The target is an anti-sigma-factor antagonist protein from Gammaproteobacteria. Its site is a largely hydrophobic helical surface bordered by more polar loops, and the binder is an antibody Fv made of VH and VL chains. All structures and binding effects described here are computed, and none has been measured.

Target sequence: MGVKTQVNDGVVNIYIKGNFDISCYDDFNRTLNEHLDSASKFVIDLSETTYMDSSALGMLLLLREKTGGNPAKIEFTNVTPEVMNILKVAKFDQLFTIV

Starting design: VH: QVQLVQSGAEVKKPGSSVKVSCKASGGSIKYHSISWVRQAPGQGLEYLGEVVPIFDFANYNKKFKGRVTITADKSTSTAYMELSSLRSEDTAVYYCARLRVYSYDTNGGRAYWGQGTMVTVSS VL: DVVMTQSPLSLPVTLGQPASISCRSSQSLQYSNGDSRLNWFQQRPGQSPRRLIYKASNRASGVPDRFSGSGSGTDFTLKISRVEAEDVGVYYCMQDFFLILTFGQGTKLEIK

A model of the two together, with the target as the first chain:
């Protein structure tokens, strides 16, 4: 399973290992729905993400929509150069905080 | 087995628009990216863009920026490609295709292509 | 943009003999885990393309084992161990590493 979740003090950390594609949808969506009302922030850790496609971008837009478009609610960490290039081509660096 | 069936051939004048449909049967397109690829006569394959229907998210080759719109209707399992401000250089066969290989892939790496739609742009 | 360059562009082959098609990418297609996102498609005359190879070396379901792919990073090869009459057509490499997919120019395989 490529999606892992850890919750610390209201911060929901989501770790994506390997391919971030539509196969992650059920786990990703479940995590969002379980924590949406209680989370102070979602932190998406991409350090072990080796691949990312249009479905992954769609899931990130879903997260943004569900958090009301509040950039303080979502943070990306440990973004590799490969993943950063995908995010920039889609102009996601203008929509999200990437650390 | 997924099949992609496209709308019929079109003859268009320069400056007009064309909208090609791509209907999936034998499986849902809801969770799968639908790509559009064209092939001018005697030429190679050229990617236009894609849509991921469940997210209503489309992404485009910047070569076609402002002229192409790709959409999907999940309820009818149909994707659409619209190309505006047509030129003679846009004369091509237009394919829809399911090209992305996902981690969750029960199809063994298969791609699915529509039969193609010839769009001819002439005066 | 990522440029995919194939050679040769025309490949006449005798039935039963091997064939080899080269593809070079202007940028690396290799992830940190070693996987390369390079695909090979076959387009028979008058037909839509079909995928032969994904991730550089994996045969798509239903593809005969006489087709094999190899390479990584920027340099890739499609091999047909023994060419059959049904193999006539145009072969394209395609990268799916970047968000915008790009194809090579195609290699026309003909029986001589």
């Amino acid at each position: 399973m490529g999606v892992k979740t850890q919750v610390n003090d209201g911060v929901v950390n989501i770790y994506i290992k390997g391919n971030f594609d539509i196969s992650c949808y059920d786990d990703f969506n479940r995590t969002l729905n379980e924590h949406l009302d209680s989370a102070s922030k979602f932190v998406i850790d991409l350090s072990e993400t080796t691949y990312m496609d249009s479905s992954a971008l769609g899931m990130l837009l879903l997260l943004r929509e569900k958090t009301g478009g509040n950039p303080a609610k979502i943070e990306f960490t440990n973004v590799t150069p490969e993943v950063m290039n995908i995010l920039k081509v889609a102009k996601f660096d203008q929509l999200f905080t990437i650390v | 087995q997924v099949q992609l069936v496209q709308s019929g051939a079109e003859v268009k004048k320069p400056g007009s628009s064309v909208k090609v449909s791509c209907k999936a049967s034998g499986g849902s397109i809801k969770y799968h990216s639908i790509s559009w690829v064209r092939q001018a006569p005697g030429q190679g394959l050229e990617y236009l863009g894609e849509v991921v229907p469940i997210f209503d998210f489309a992404n485009y080759n910047k070569k076609f920026k402002g002229r192409v719109t790709i959409t999907a209707d999940k309820s009818t399992s149909t994707a659409y490609m619209e190309l505006s401000s047509l030129r003679s250089e846009d004369t091509a066969v237009y394919y829809c295709a399911r090209l992305r290989v996902y981690s969750y892939d029960t199809n063994g790496g298969r791609a699915y292509w529509g039969q193609g739609t010839m769009v001819t742009v002439s005066s | 943009d990522v440029v995919m360059t194939q050679s040769p562009l025309s490949l006449p082959v005798t039935l039963g003999q091997p064939a080899s098609i080269s593809c070079r990418s202007s940028q690396s297609l290799q992830y940190s885990n070693g996987d390369s996102r390079l695909n090979w498609f076959q387009q028979r005359p008058g037909q839509s393309p079909r995928r032969l190879i994904y991730k550089a070396s994996n045969r798509a379901s239903g593809v005969p084992d006489r087709f094999s792919g190899s390479g990584s990073g920027t340099d890739f090869t499609l091999k047909i161990s023994r060419v059959e009459a049904e193999d006539v057509g145009v072969y394209y490499c395609m990268q799916d590493f970047f968000l915008i997919l790009t194809f090579g120019q195609g290699t026309k395989l003909e029986i001589k």

Numbering runs sequentially along each chain, and binder residues carry the label VH or VL. Initially, CDR-H2 lies against the target helices around Y25 and L57, CDR-H3 meets target N19 and D21 to S23, and CDR-L1 covers target T50 and Y51. Each trial is compared with the template, the best design so far.

Trial 1 swaps F to G at position 98 of VL and is computed to be favorable. The phenylalanine, in CDR-L3, only grazes target N85, and glycine makes no lasting contact. Shedding a little-used ring or freeing the backbone may help the loop settle, though the contacts do not show how. The swap enters the template.

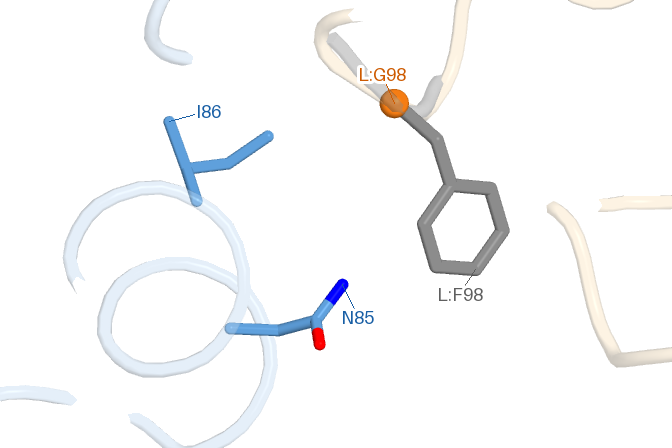
F to G at VL position 98, with the old side chain in gray, the new residue in orange and target N85 and I86 in blue. Dashes in these pictures mark polar contacts in a single prediction; a bond that most other predictions lack is treated as absent in the text.

Trial 2, F to N at position 57 of VH, gives a large predicted loss. This CDR-H2 ring rests on target S54, L57 and L61, and with asparagine the complex cannot be modelled reliably. A small polar amide is probably a poor partner for the two leucines. The template keeps phenylalanine.

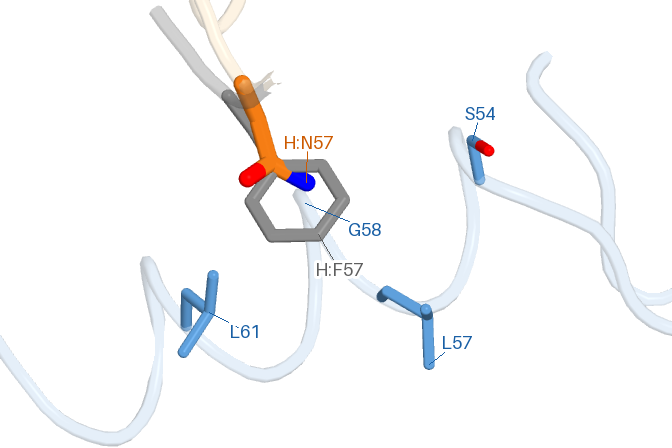
F to N at VH position 57, with target S54, L57, G58 and L61.

In trial 3, R to Y at position 100 of VH is predicted to weaken binding greatly and is dropped. The CDR-H3 arginine only brushes target Y51, D53 and S54, yet tyrosine leaves the binder's placement uncertain. The positive charge may matter near target D53, or a rigid ring may not fit where a flexible chain does.

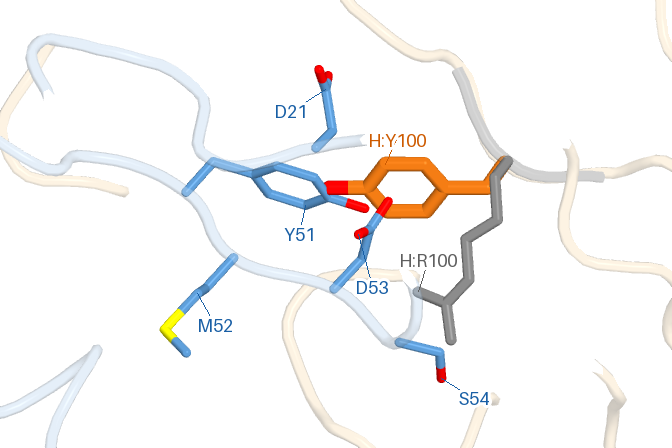
R to Y at VH position 100, laid onto the template's pose, with target Y51, D53 and S54.

Trial 4 swaps L to W at position 99 of VL, which is computed to be strongly unfavorable. The CDR-L3 leucine sits against target S54 and L57, whereas the tryptophan variant finds no dependable binding arrangement. Both residues are hydrophobic, so the indole's bulk is the likelier problem. Leucine stays.

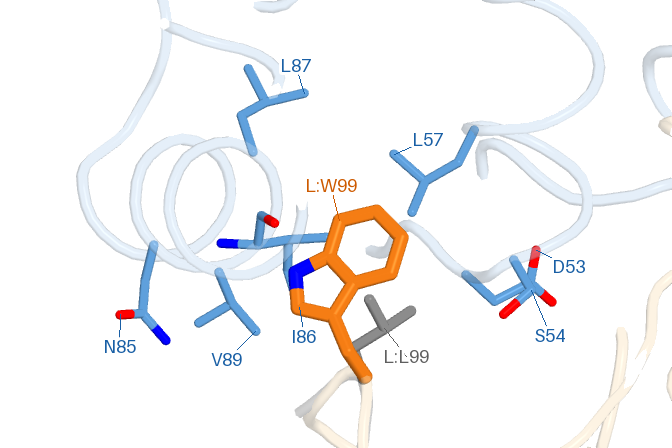
L to W at VL position 99, laid onto the template's pose, with target S54, L57, I86 and V89.

Trial 5 combines I to V at position 54 and V to L at position 101, both in VH, with essentially no predicted change. In CDR-H2, isoleucine's packing on target Y25 gives way to glancing contacts with target I22 and Y25. In CDR-H3, valine skims target D21, and leucine skims target Y51 too. The effects may be small or may cancel, and neither swap is kept.

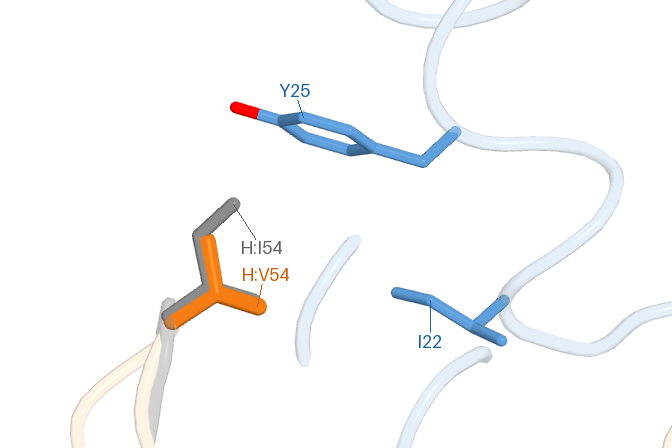
I to V at VH position 54, with target I22 and Y25.

Trial 6, S to Y at position 32 of VL, is a predicted loss. The CDR-L1 serine forms backbone and side-chain hydrogen bonds with target E82. Tyrosine gives these up and leans on target T80, while VH R100 gains a hydrogen bond to target Y51. The large ring seems to suit this polar edge less well than a small residue, and serine remains.

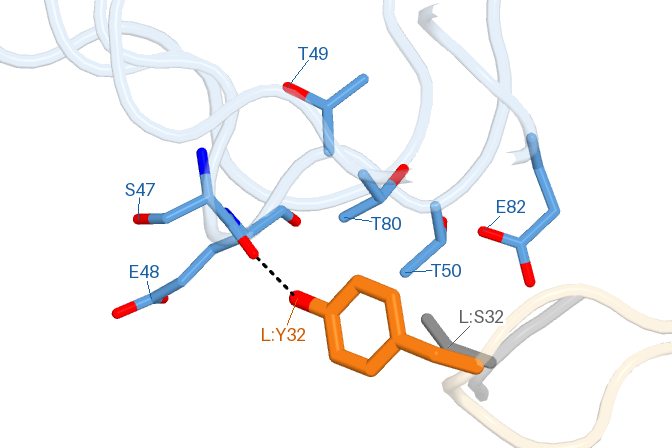
S to Y at VL position 32, with target T50, T80 and E82.

In trial 7, R to L at position 37 of VL leaves predicted binding about level. Either side chain at this CDR-L1 position lies against target Y51, which suggests that the contact depends on nonpolar surface more than on charge. The template retains arginine.

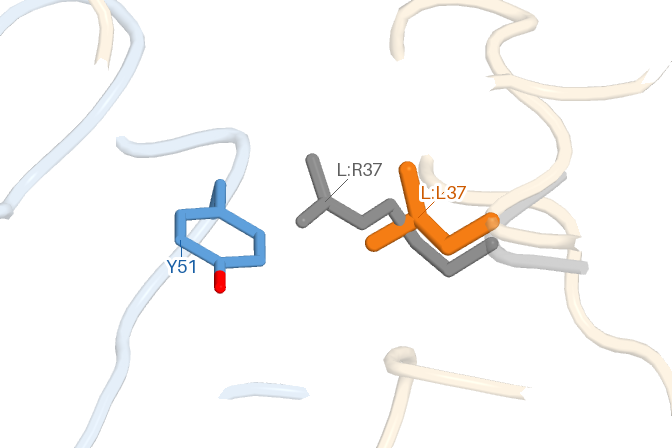
R to L at VL position 37, with target Y51.

Trial 8 pairs F to G at position 57 with Y to R at position 104, both in VH, and is predicted to weaken binding sharply. The old rings cover target S54, L57 and L61 from CDR-H2 and target S23 from CDR-H3, and the variant cannot be placed with confidence. Given trial 2, losing VH F57 could be explanation enough, so arginine's own effect is unknown. Both swaps are discarded.

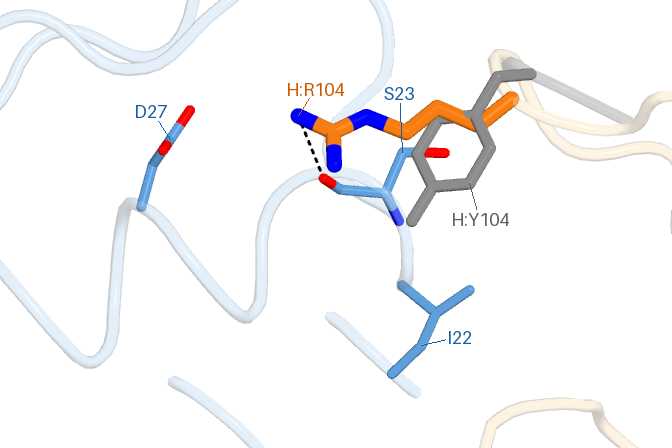
Y to R at VH position 104, with target I22, S23 and D27.

Trial 9 swaps F to L at position 55 of VH and is computed to be unfavorable. This CDR-H2 phenylalanine spans target I22, Y25, S55, G58 and M59. Leucine no longer reaches target I22, and although VH I54 picks up that contact, VH V52 parts from target S54. The broad ring, which is retained, appears better at bridging the two helical segments.

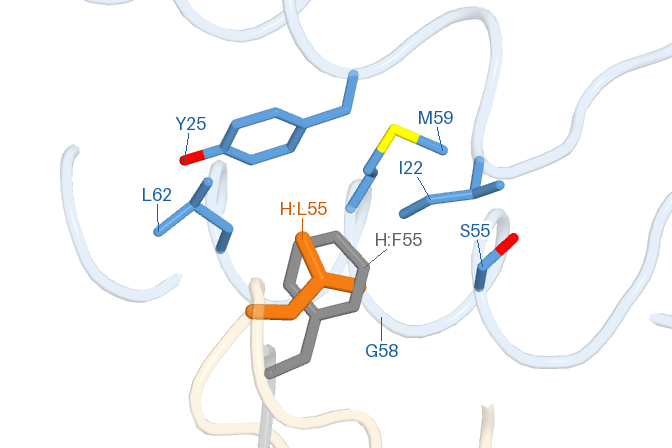
F to L at VH position 55, with target I22, Y25, S55, G58 and M59.

Trial 10 joins Y to D at position 104 of VH with Y to L at position 31 of VL, for a large predicted gain. Aspartate preserves the CDR-H3 contact with target S23. In CDR-L1, tyrosine touches target T50, Y51 and E82, while leucine keeps only Y51. Elsewhere, VH F57 reaches target F92, and target Y51 gains a hydrogen bond with VH R100 and a backbone hydrogen bond with VL D96. Smaller side chains may let the Fv seat more closely, but neither swap can be credited alone. Both pass into the template.

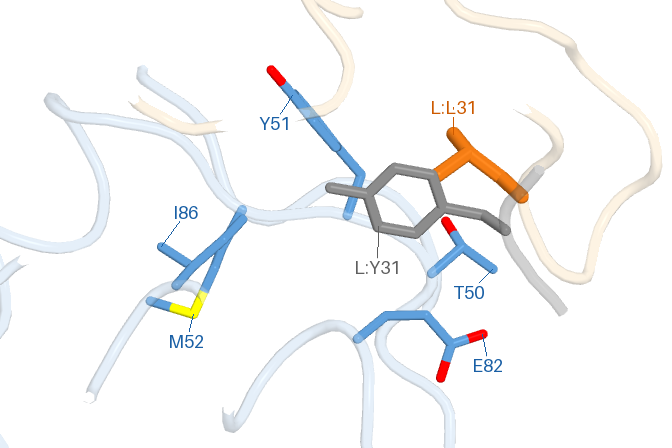
Y to L at VL position 31, with target T50, Y51 and E82.

In trial 11, L to F at position 101 of VL is predicted to strengthen binding. Neither residue at this CDR-L3 position holds a contact with the target, but the hydrogen bond from VH R100 moves from target Y51 to target S54. The effect is presumably indirect, perhaps through packing within the Fv that positions the loops. Phenylalanine is carried forward.

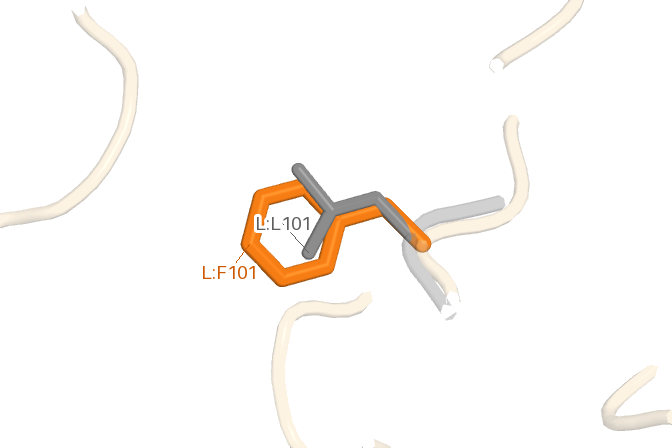
L to F at VL position 101, with no target residue near enough to be drawn.

Trial 12, S to A at position 32 of VL, is computed to be neutral and is not adopted. In this template the serine is only in marginal contact with target T50 and E82, and alanine just brushes T50. The hydroxyl now seems dispensable. Read with trial 6, this hints that small size matters more here.

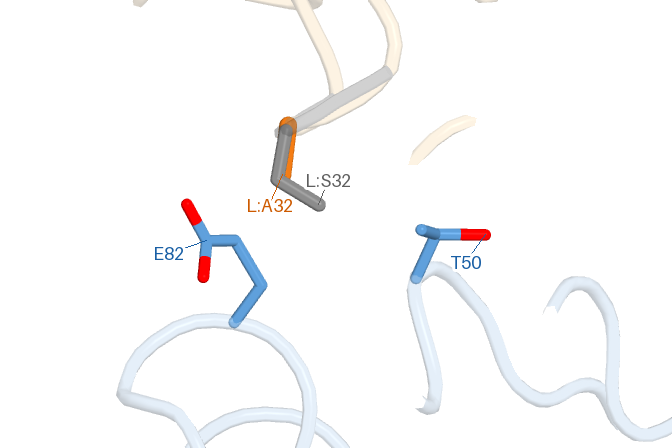
S to A at VL position 32, with target T50 and E82.

Trial 13 swaps V to Q at position 52 of VH, producing a predicted loss. The CDR-H2 valine rests on target S54. Glutamine keeps that contact, adds a hydrogen bond to it and reaches target S55, while VL L99 meets target I86. These additions may not repay the cost of burying a flexible polar side chain. Valine stays.

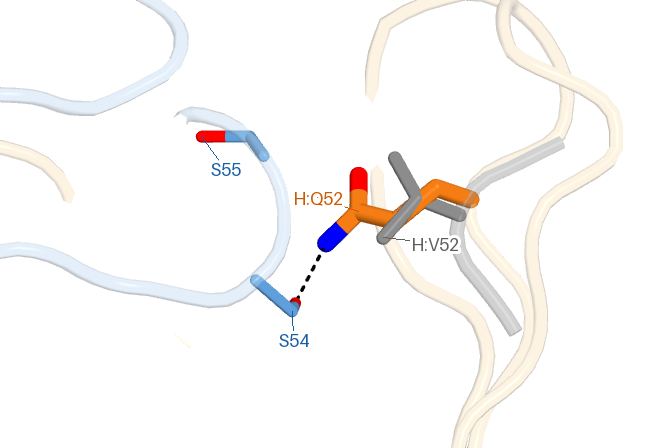
V to Q at VH position 52, with target S54 and S55.

Trial 14 combines V to Q at position 52 with S to K at position 103, both in VH, and is computed to be unfavorable. Glutamine makes the same contacts as in trial 13. In CDR-H3, lysine keeps the backbone hydrogen bond to target D21 but trades serine's side-chain bonds to target D21 and S23 for packing on target N19. VH R100 also settles against target D53. Since glutamine alone gives a predicted loss, lysine's share is unclear. Neither is kept.

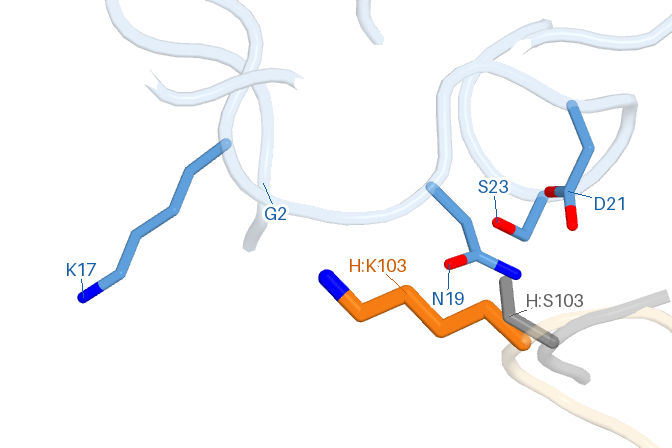
S to K at VH position 103, with target N19, D21 and S23.

In trial 15, Y to F at position 31 of VH makes little predicted difference. Both rings lie on target I22 and Y25 from CDR-H1, so the hydroxyl apparently adds little to this hydrophobic contact. The template is unchanged.

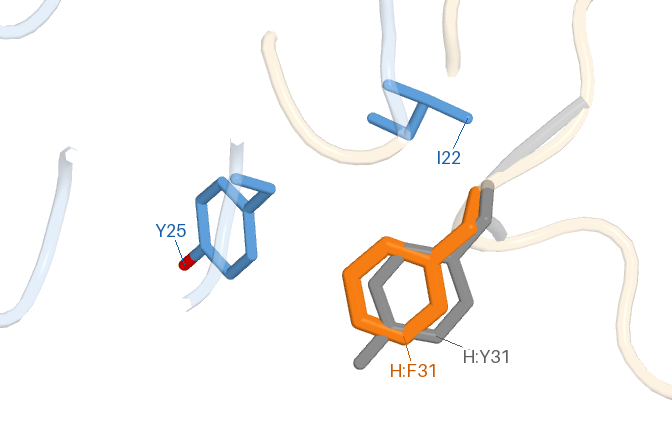
Y to F at VH position 31, with target I22 and Y25.

Trial 16, Y to G at position 102 of VH, is computed to be about neutral. The CDR-H3 tyrosine covers target D21 and I22, whereas glycine scarcely reaches D21. New packing between VH R100 and target D53 may compensate, or the ring may contribute less than its contacts imply. Tyrosine remains.

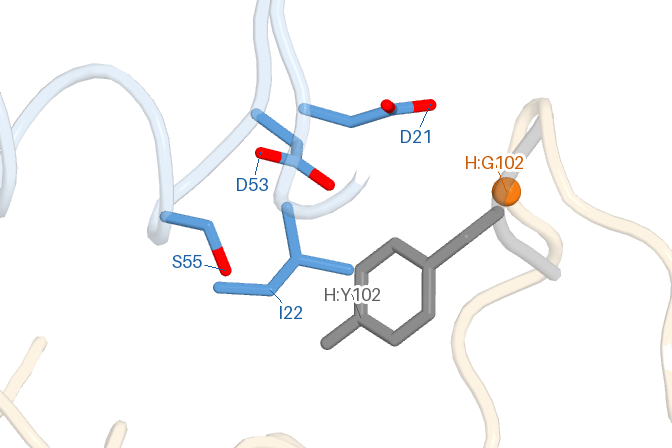
Y to G at VH position 102, with target D21, I22 and D53.

Trial 17 makes two swaps, Y to I at position 31 of VH and R to F at position 37 of VL, and is predicted to weaken binding. Isoleucine holds target I22 but loses target Y25, while phenylalanine stays on target Y51. VL N33 leaves target T50, and VL L99 gains target D53 and I86. The lost CDR-H1 ring and a disturbed CDR-L1 are both plausible causes, and the pair is set aside.

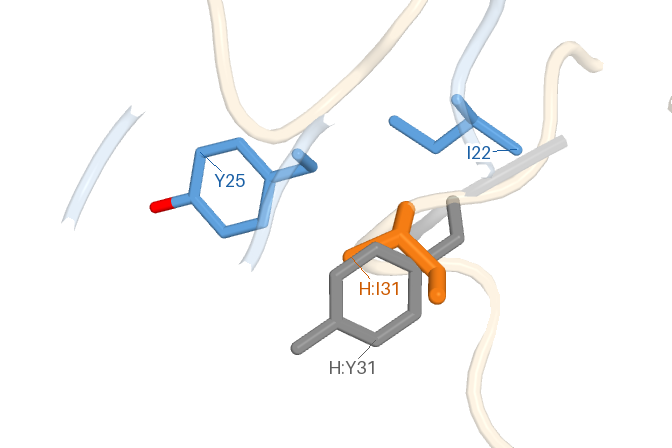
Y to I at VH position 31, with target I22 and Y25.

Trial 18 swaps L to H at position 31 of VL, a predicted loss. Histidine still meets target Y51, but VL R37 loses that residue and VL L99 loses target S54. New contacts form between VH F55 and target L62, VL N33 and target N19, and VL L99 and target D53, apparently without compensating. A polar ring may fit beside target Y51 less well than leucine, which stays.

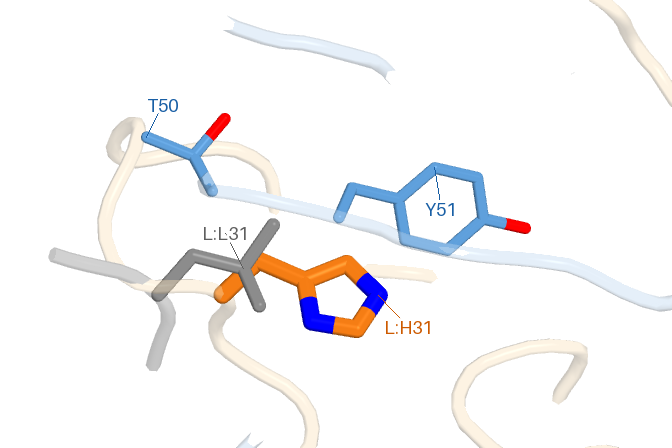
L to H at VL position 31, with target T50 and Y51.

The best design overall is the template from trial 11, a large predicted gain over the start, with a confidently modelled interface. It carries Y to D at position 104 of VH and, in VL, Y to L at position 31, F to G at position 98 and L to F at position 101.

Final design: VH: QVQLVQSGAEVKKPGSSVKVSCKASGGSIKYHSISWVRQAPGQGLEYLGEVVPIFDFANYNKKFKGRVTITADKSTSTAYMELSSLRSEDTAVYYCARLRVYSDDTNGGRAYWGQGTMVTVSS VL: DVVMTQSPLSLPVTLGQPASISCRSSQSLQLSNGDSRLNWFQQRPGQSPRRLIYKASNRASGVPDRFSGSGSGTDFTLKISRVEAEDVGVYYCMQDFGLIFTFGQGTKLEIK

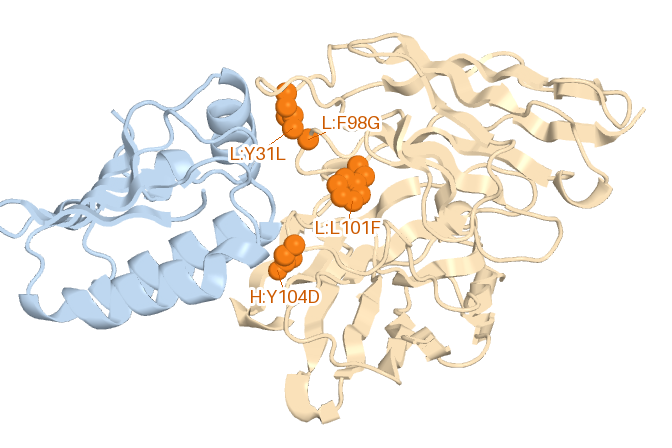
The final complex, with the target in pale blue, the binder in pale orange and side chains that differ from the start as orange spheres.

For this target, the predictions favor hydrophobic cover of the helices. Aromatic VH F55 and F57 span the surface from target I22 and Y25 to L57, L61 and F92, supported by leucine at VL 99 and tyrosine or phenylalanine at VH 31. Beside target S54, they favor compact valine at VH 52 and arginine at VH 100. Hydrogen bonds from VH E50 to target S54, VH S103 to target D21 and S23, and VL D96 to target Y51 border this core.

Around it, the predictions favor leucine at VL 31 together with aspartate at VH 104, a small residue at VL 32, and glycine at VL 98 and phenylalanine at VL 101, neither of which steadily touches the target. VL 37 tolerates leucine, and VH 102 tolerates glycine. The swaps to avoid, as computed, are those that shrink the CDR-H2 rings, put glutamine at VH 52 or histidine at VL 31, or bring bulky aromatics to VH 100, VL 32 or VL 99.